Substitutions in a minibinder against a Flavobacteriales ParB/Spo0J HTH domain-containing protein

Target sequence: MLKLDPIIQTGMRDAFISMGHGRAIINVLSSNEQLYIYEKVISENLSVRETEALVRSLKPEVKKDTFEKKIVLPNYLKIAKKELSEYLSSCVSINSSAANKGKVTIPFKNKKDFYRILNLLKSEK

Starting binder sequence: PPPPPEELLPVAEIVIAYASGREVARATITRGMRIIVESKTPNPDFAEAARLAARWVLRHYREELARNQ

Folding the sequences together gives this model.
């Protein structure tokens, strides 16, 4: 069922974006992706054409997801993400990288947070 | 020149980044179970953090990394 997120509907009603933008965004099935696109349209003043291009880049039906859906995050990296997050008290994230590889990102908020994480890593045997 | 050795092909990446997403260092675990560190800055502590995090993953998941060649 094609539904436009209520926040985006309000943005159209209030003329923050045009009907053309709404048409481009409505075909995105995920509300989270719709909101991402909406925010970029507002912040970057994207045209309808640019919005359509952004939708195509984020909605890989055209990119034949069947070719790339086999790029699955290895299970051990999901487990490593959980264990690292708990050990470091950090919001460790995991993303697919190219060529069937996982990428684990360890964020830090500031200099003090970085050195806290570094010291924890140094104490691991 | 000969092609890169197969044992240098990457199998996992560990990235150290600001919460904003700006990467400061990364460590790549290779098929040969080596850790290659790349840093965006000369600060050795960023590279060290990437290396130690990759070592942690390799130590705890060596068997899984080997199977996912």
């Amino acid at each position: 069922m094609l539904k436009l997120d209520p926040i985006i509907q309000t943005g159209m009603r209030d003329a923050f974006i045009s009907m053309g933008h709404g048409r481009a965004i409505i075909n995105v099935l995920s509300s989270n992706e719709q909101l991402y696109i909406y925010e970029k349209v507002i912040s970057e003043n994207l045209s309808v054409r640019e919005t359509e291009a952004l939708v195509r880049s984020l909605k890989p039906e055209v990119k034949k997801d069947t070719f790339e859906k086999k790029i699955v995050l290895p299970n051990y990296l999901k487990i490593a993400k959980k264990e690292l997050s708990e050990y470091l008290s950090s919001c460790v994230s995991i993303n697919s990288s190219a060529a069937n590889k996982g990428k684990v990102t360890i964020p830090f908020k500031n200099k003090k947070d970085f050195y806290r994480i570094l010291n924890l890593l140094k104490s691991e045997k | 020149p000969p092609p890169p050795p197969e044992e240098l092909l990457p199998v996992a990446e560990i990235v150290i980044a600001y919460a904003s997403g700006r990467e400061v260092a990364r460590a790549t675990i290779t098929r040969g179970m080596r850790i290659i560190v790349e840093s965006k800055t000369p600060n050795p502590d960023f590279a060290e953090a990437a290396r130690l995090a990759a070592r942690w993953v390799l130590r705890h998941y060596r068997e899984e990394l080997a199977r996912n060649q």

All structures and binding outcomes here come from computation rather than measurement.

The first mutant is I14Y/A17M/L65W. In the starting binder, strand residue Ile14 touches target Val104, Ala17 makes backbone hydrogen bonds with target Ile106 and Phe108, and helix residue Leu65 rests on target Tyr76. Is the mutant predicted to improve on the start?

Result: No, it is a step backward. Tyr14 and Met17 keep the old contacts, and Met17 adds target Thr105. However, Trp65 leaves target Tyr76, and binder Tyr61 loses its hydrogen bond to target Glu83. The bulkier residues may unsettle the helix, though none can be blamed individually. The start remains the running best.

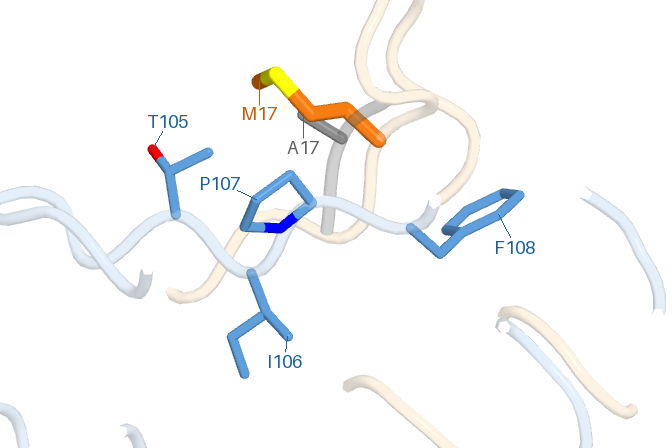
A17M near target Thr105, Ile106 and Phe108, with the old side chain gray, the new one orange and target residues blue. Each close-up shows one of several predicted models, with close polar atoms joined by dashes; only those that persist from model to model count as bonds in the text.

Binder Val15 lies against target Lys103 and Thr105 while its backbone pairs with Val104 and Ile106. Should we expect V15L to leave binding intact, or change it?

Result: Predicted binding is left intact. Leucine makes the same contacts, and backbone pairing probably cares little which of these side chains is present. Valine stays.

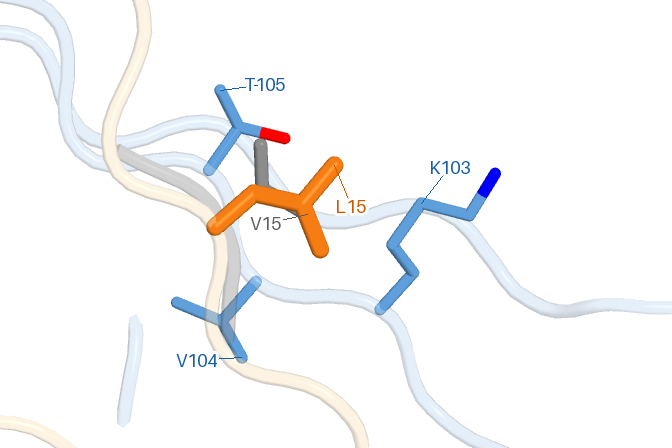
V15L beside target Lys103, Val104 and Thr105.

Binder Glu13 pairs with the target backbone at Gly102 and Val104 and touches Lys103. On the binder helix, Ala49 meets target Phe114, and Arg59 forms a salt bridge with target Glu124. Suppose we swap in E13K/A49R/R59A. Would that be an upgrade?

Result: No, it is a large predicted downgrade, and the mutant is dropped. No reliable binding arrangement emerges, so explanations are tentative. Lys13 could repel target lysines, Arg49 could crowd a hydrophobic patch, and Ala59 cannot form the salt bridge.

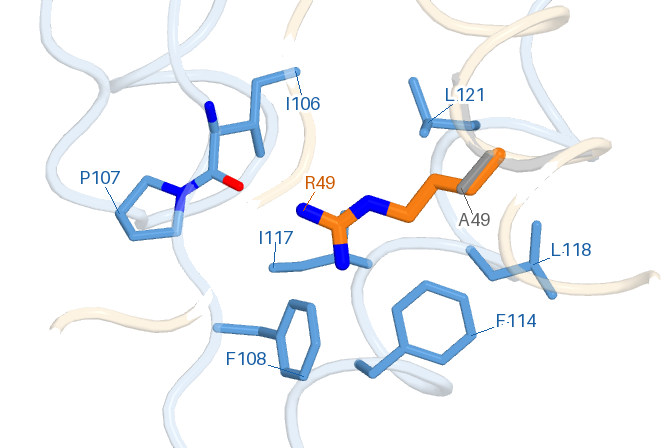
A49R overlaid on the earlier design's pose, near target Phe114, Leu118 and Leu121.

E13D/I16V/F46K shortens that same glutamate and alters two hydrophobic residues: binder Ile16 contacts target Ile106, Phe108 and Phe114, and binder Phe46 shares both phenylalanines. Would it strengthen the grip?

Result: No, predicted binding stays roughly where it was, so the start is retained. Asp13 keeps the backbone pairing and gains a salt bridge with target Lys101, while Val16 loses target Ile106 and Lys46 loses target Phe108. The added attraction may offset the thinner packing.

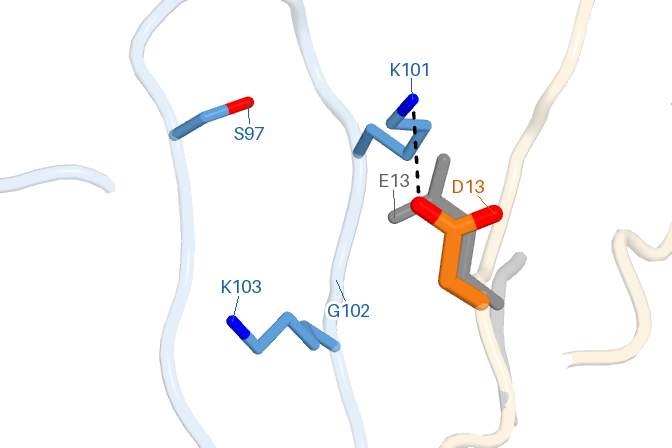
E13D among target Lys101, Gly102 and Lys103.

Glu48, on the binder helix, leans on target Leu118. Is E48L predicted to improve on the running best?

Result: No, they are roughly equal, and glutamate stays. Leucine touches the same target residue and nothing new. The carbon portion of glutamate may already supply what this contact needs.

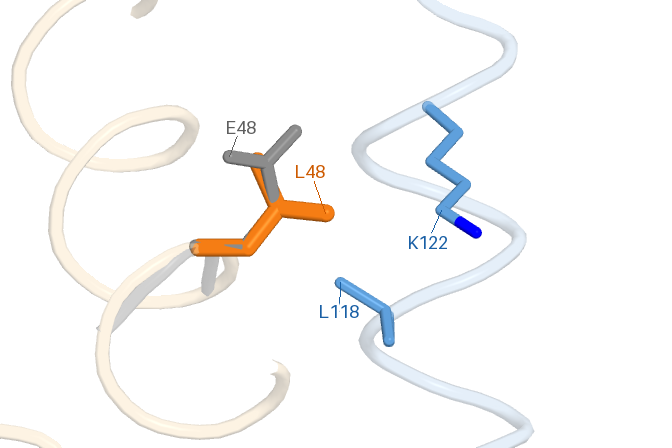
E48L near target Leu118 and Lys122.

Further along the helix, binder His60 only grazes target Glu124. Should we expect H60F to leave binding intact, or change it?

Result: It changes predicted binding for the better and becomes the running best. Phe60 settles against target Tyr76, Ile79, Ala80 and Glu83, and binder Val57 also reaches Tyr76 and Ala80. A nonpolar ring probably suits this largely hydrophobic helix face, outweighing the lost hydrogen bond between binder Tyr61 and target Glu83.

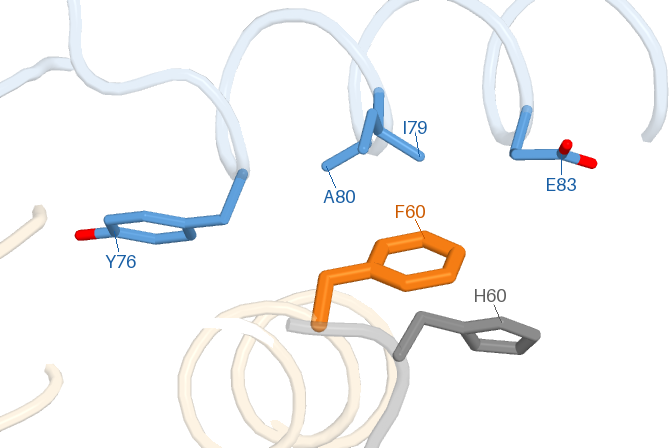
H60F against target Tyr76, Ile79, Ala80 and Glu83.

Binder Leu9 sits in a loop without any lasting target contact. Suppose we introduce L9R. Would that be an upgrade?

Result: No, it is predicted to be more of a wash, and leucine stays. Arginine finds no steady partner either, which likely explains why its charge matters little.

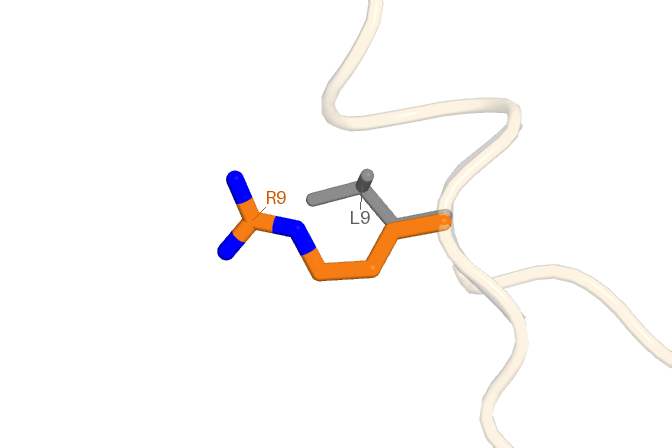
L9R, with no target residue near enough to draw.

Binder Asp45 lies against target Phe114, Tyr115 and Leu118 and hydrogen-bonds to Tyr115. Beside it, binder Phe46 contacts target Phe108 and Phe114. Would D45F/F46I strengthen the grip?

Result: No, predicted binding hardly moves, and the pair is not kept. Phe45 has the same neighbours but no hydrogen bond, while Ile46 retains only target Phe114. Greater hydrophobic surface at position 45 may compensate for those losses.

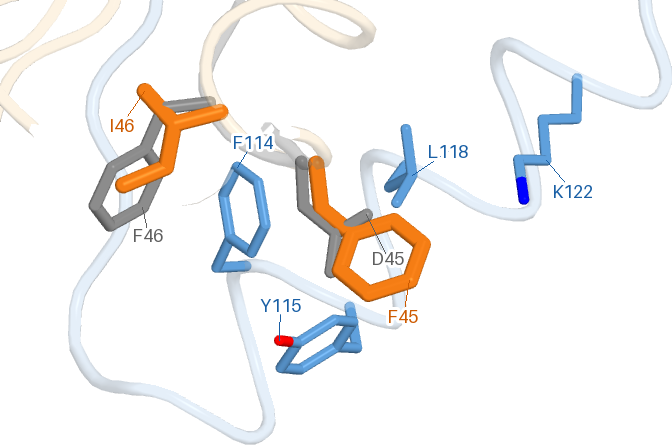
D45F/F46I near target Phe114, Tyr115 and Leu118.

F46Y/L52Y replaces binder Phe46, still on target Phe108 and Phe114, and binder Leu52, which rests on target Leu121 and Lys122. Is it predicted to beat the running best?

Result: No, the two are about level, so neither tyrosine is adopted. Tyr46 keeps only target Phe114, Tyr52 preserves leucine's contacts, and binder Glu48 gains a salt bridge with target Lys122. There seems to be room for these rings, but little benefit.

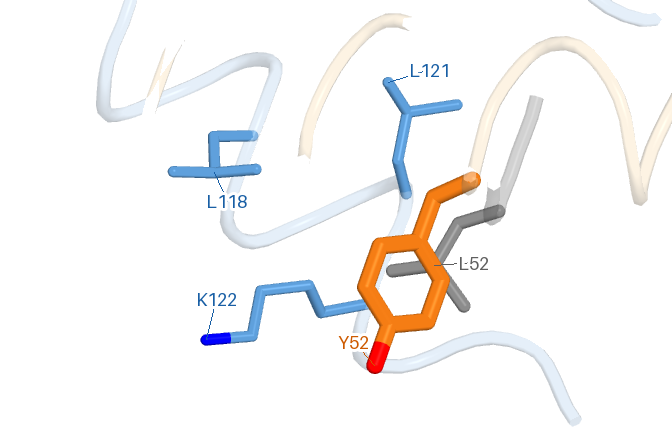
L52Y beside target Leu118, Leu121 and Lys122.

Binder Glu38, on the third strand, has no stable target contact, while binder Trp56 lies against target Glu83, Leu84, Tyr87 and Glu124. Should we expect E38L/W56F to leave binding intact, or change it?

Result: Predicted binding changes for the better, and this becomes the running best. Phe56 gives up target Tyr87, but Leu38 reaches target Pro6, and binder Pro2, Pro3 and Pro5 meet target Phe16. Extending the interface onto this nonpolar surface plausibly helps, although the two substitutions cannot be credited separately.

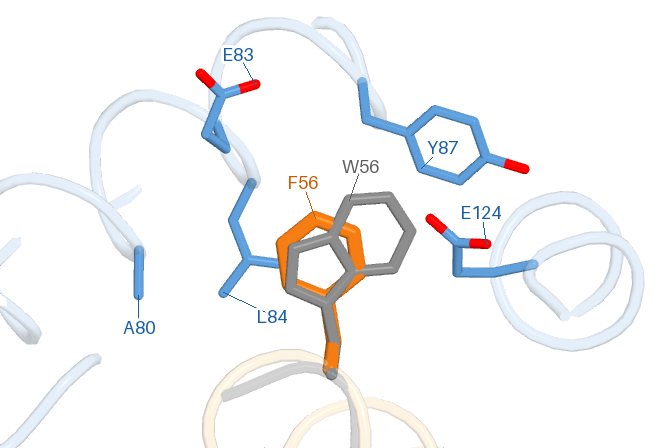
W56F near target Glu83, Leu84, Tyr87 and Glu124.

Binder Glu13 now forms a salt bridge with target Lys101 and touches Lys103. Binder Ala19 makes a backbone hydrogen bond to target Phe108, and binder Glu48 meets target Leu118. Suppose we swap in E13R/A19G/E48H. Would that be an upgrade?

Result: No, it is a steep predicted downgrade and is discarded. Gly19 and His48 hold their contacts, but Arg13 trades the target lysines for a salt bridge with target Glu39. The binder shifts, and its prolines leave target Phe16. Both mutants with a positive residue at 13 fare badly, suggesting a charge mismatch, though each carries other substitutions.

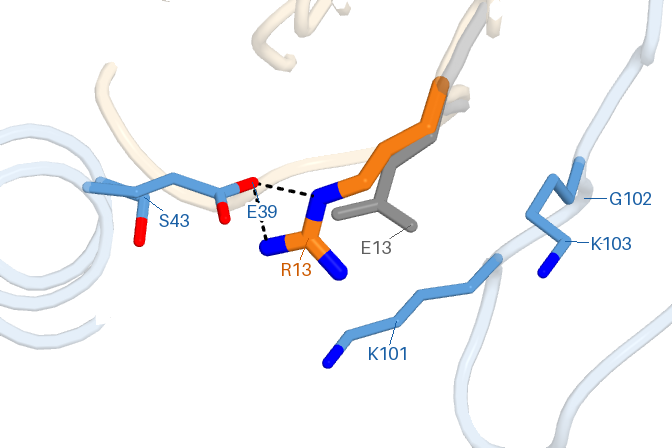
E13R with target Glu39, Lys101 and Lys103.

In the running best, binder Phe46 contacts only target Phe114. Would F46Y on its own strengthen the grip?

Result: No, predicted binding stays about the same, and phenylalanine remains. Tyrosine keeps that contact, and its hydroxyl apparently adds little. Elsewhere, binder Arg34 gains a salt bridge with target Asp14 while binder Pro2 leaves target Phe16.

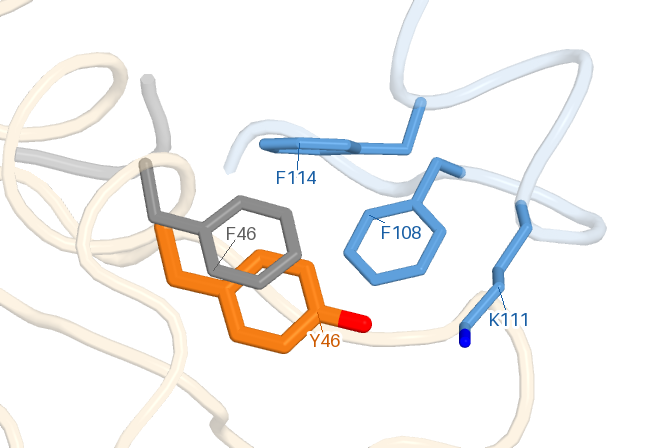
F46Y near target Phe108, Lys111 and Phe114.

Binder Leu9 now lies against target Tyr38, Glu39 and Ile42, and binder Leu38 against target Pro6. Is L9N/L38M predicted to improve on the running best?

Result: No, it is roughly equal, and both leucines stay. Neither replacement holds a target contact, and the binder prolines leave target Phe16. These losses cost surprisingly little, which weakens the idea that this surface explains the earlier gain.

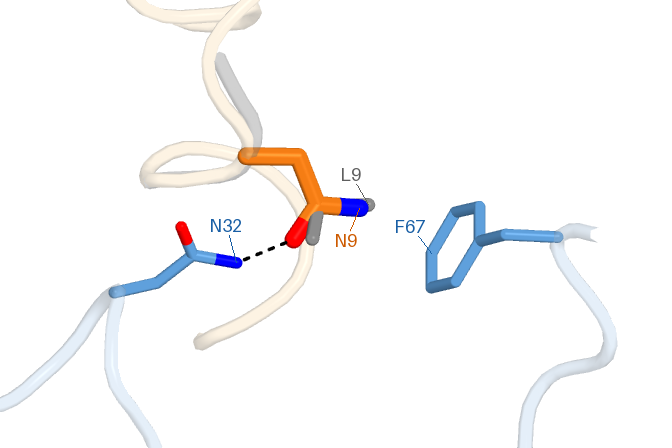
L9N with target Asn32 and Phe67.

L9R returns, this time with binder Leu9 resting on target Tyr38, Glu39 and Ile42. Should we expect it to leave binding intact, or change it?

Result: Predicted binding remains intact, and the running best stands. Arg9 merely brushes target Ser43, binder Pro2 and Pro5 leave target Phe16, and binder Thr28 leaves target Ile7. The loop's contacts appear to be peripheral.

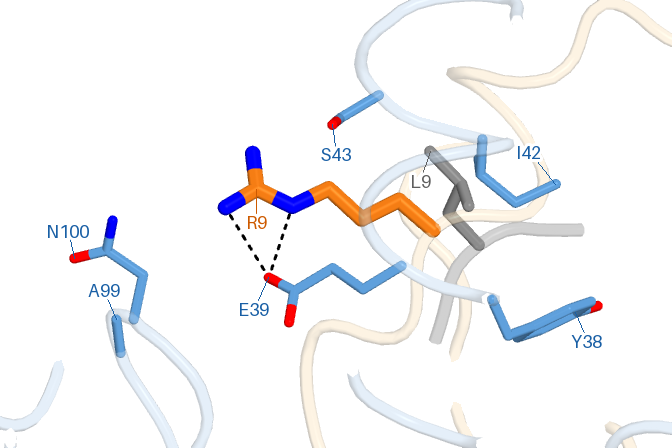
L9R near target Tyr38, Glu39, Ile42 and Ser43.

L9R/L65V replaces that same loop leucine together with binder Leu65, which no longer has a steady target contact. Suppose we make both substitutions. Would that be an upgrade?

Result: No, the prediction is a wash, and the pair is set aside. Arg9 touches target Glu39 without forming a salt bridge, and Val65 stays clear of the target. Neither seems to supply a useful new interaction.

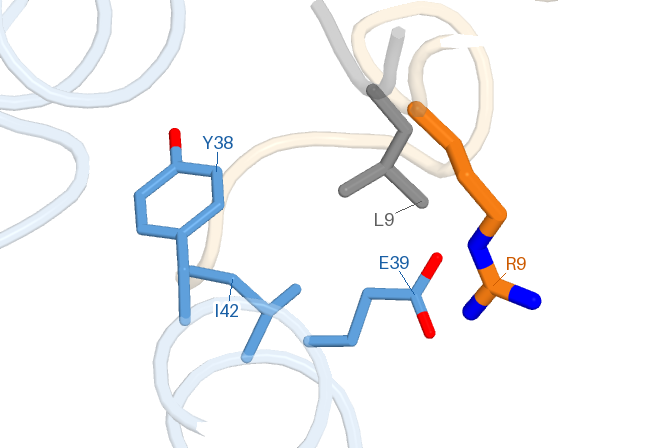
L9R beside target Tyr38, Glu39 and Ile42.

Binder Pro42 occupies a loop before the helix and has no persistent target contact. Would P42D strengthen the grip?

Result: No, predicted binding stays roughly where it was, and proline is retained. Aspartate also makes no steady contact, so its charge probably has nothing to act on.

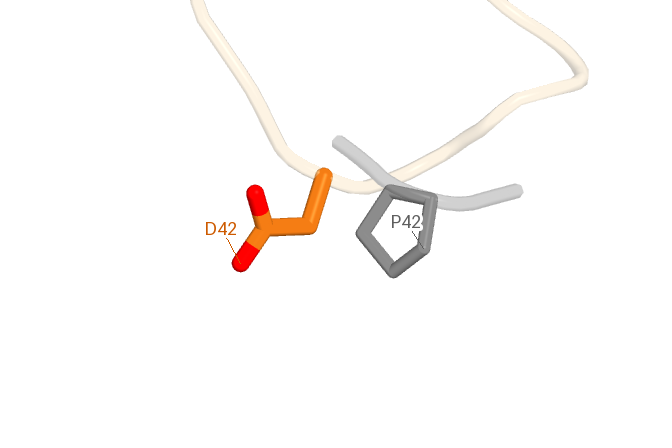
P42D, with no target residue within drawing range.

Along the binder helix, Phe46 meets target Phe114, Phe56 meets target Glu83, Leu84 and Glu124, and Tyr61 meets target Tyr76. Is F46L/F56W/Y61L predicted to improve on the running best?

Result: No, it is a step backward and is not kept. Both leucines preserve the old contacts and Trp56 regains target Tyr87, but the binder prolines leave target Phe16. Position 46 has tolerated other replacements, so suspicion falls more on the larger ring at 56 or the lost ring at 61. The contacts do not settle it.

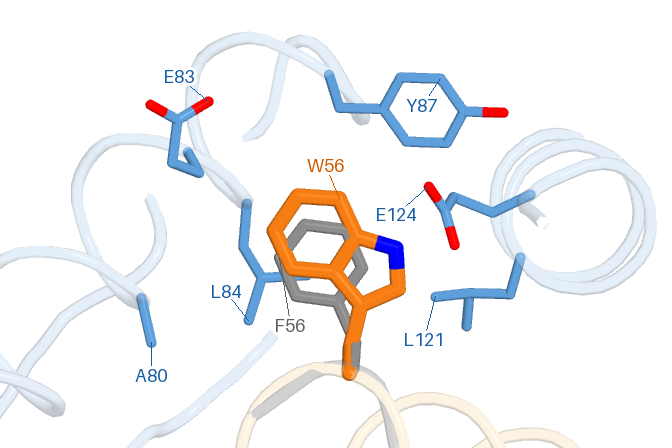
F56W among target Glu83, Leu84, Tyr87 and Glu124.

L9R/K40L alters two binder loop residues: Leu9, on target Tyr38, Glu39 and Ile42, and Lys40, which has no regular partner on the target. Should we expect it to leave binding intact, or change it?

Result: Predicted binding is essentially intact, and the running best is unchanged. Leu40 reaches target Pro6, and binder Glu23 forms a salt bridge with target Lys103. Meanwhile Arg9 holds no contact and the binder prolines leave target Phe16. This looks like an exchange of minor contacts.

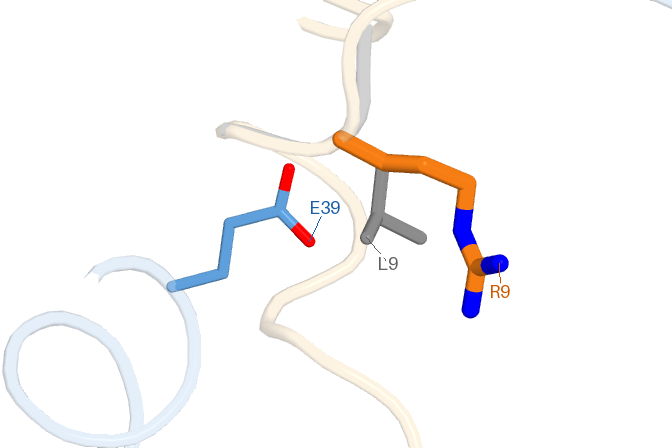
L9R with target Glu39.

Binder Pro4, in the opening loop, and Glu63 and Leu65, near the helix end, all lack steady target contacts. Suppose we swap in P4G/E63R/L65V. Would that be an upgrade?

Result: Yes, it is a predicted upgrade and becomes the running best. Gly4 only skims target Phe16, and Arg63 and Val65 make no lasting contact. Elsewhere, binder Arg34 forms a salt bridge with target Asp14, and binder Ile36 reaches target Pro6. Loop flexibility or altered charge might help indirectly, but the contacts offer no clear explanation.

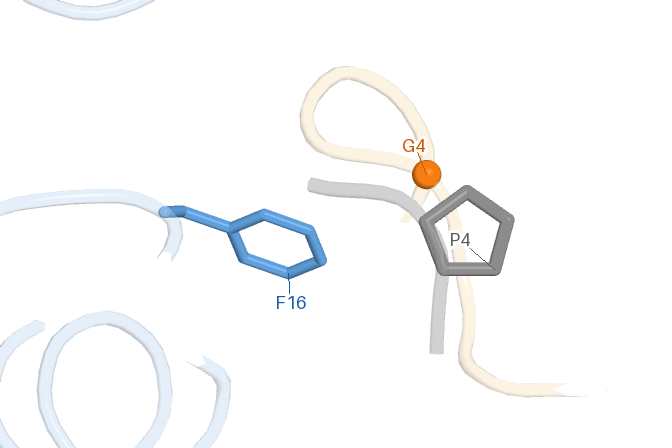
P4G near target Phe16.

The best design overall carries P4G/E38L/W56F/H60F/E63R/L65V. It is predicted to bind far better than the start, with a confidently modelled interface.

Final binder sequence: PPPGPEELLPVAEIVIAYASGREVARATITRGMRIIVLSKTPNPDFAEAARLAARFVLRFYRREVARNQ

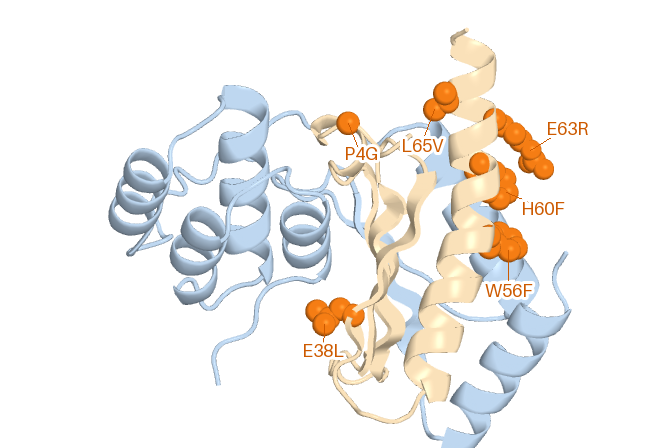
The final complex, with the target pale blue, the binder pale orange and side chains that differ from the start as orange spheres.

For this target, the predictions favor a binder strand, residues 13 to 19, whose backbone pairs with the target from Gly102 to Phe108. An acidic residue suits binder position 13, near target Lys101 and Lys103, and valine or leucine serves at 15. Nonpolar side chains at binder positions 16, 46, 49, 52 and 53 cover target Ile106, Phe108, Phe114 and Leu121, with small alanines at 49 and 53 and considerable freedom at 46. Binder Asp45 and Arg59 supply polar links to target Tyr115 and Glu124.

The clearest predicted gain is phenylalanine at binder position 60, against target Tyr76, Ile79 and Ala80, the only improvement traced to a single substitution. The favored design flanks it with Phe56 and Tyr61. Binder Ile36 and Leu38 add nonpolar contact with target Pro6, although contacts at this edge and in the opening loop come and go with little predicted effect.

The predictions disfavor combinations that put positive charge at binder position 13, including one with arginine at 49 and no salt bridge at 59. They also disfavor adding bulk at 14, 17 and 65 together, and restoring tryptophan at 56 while removing the rings at 46 and 61. Each warning comes from grouped substitutions, so none pins the loss on a single residue.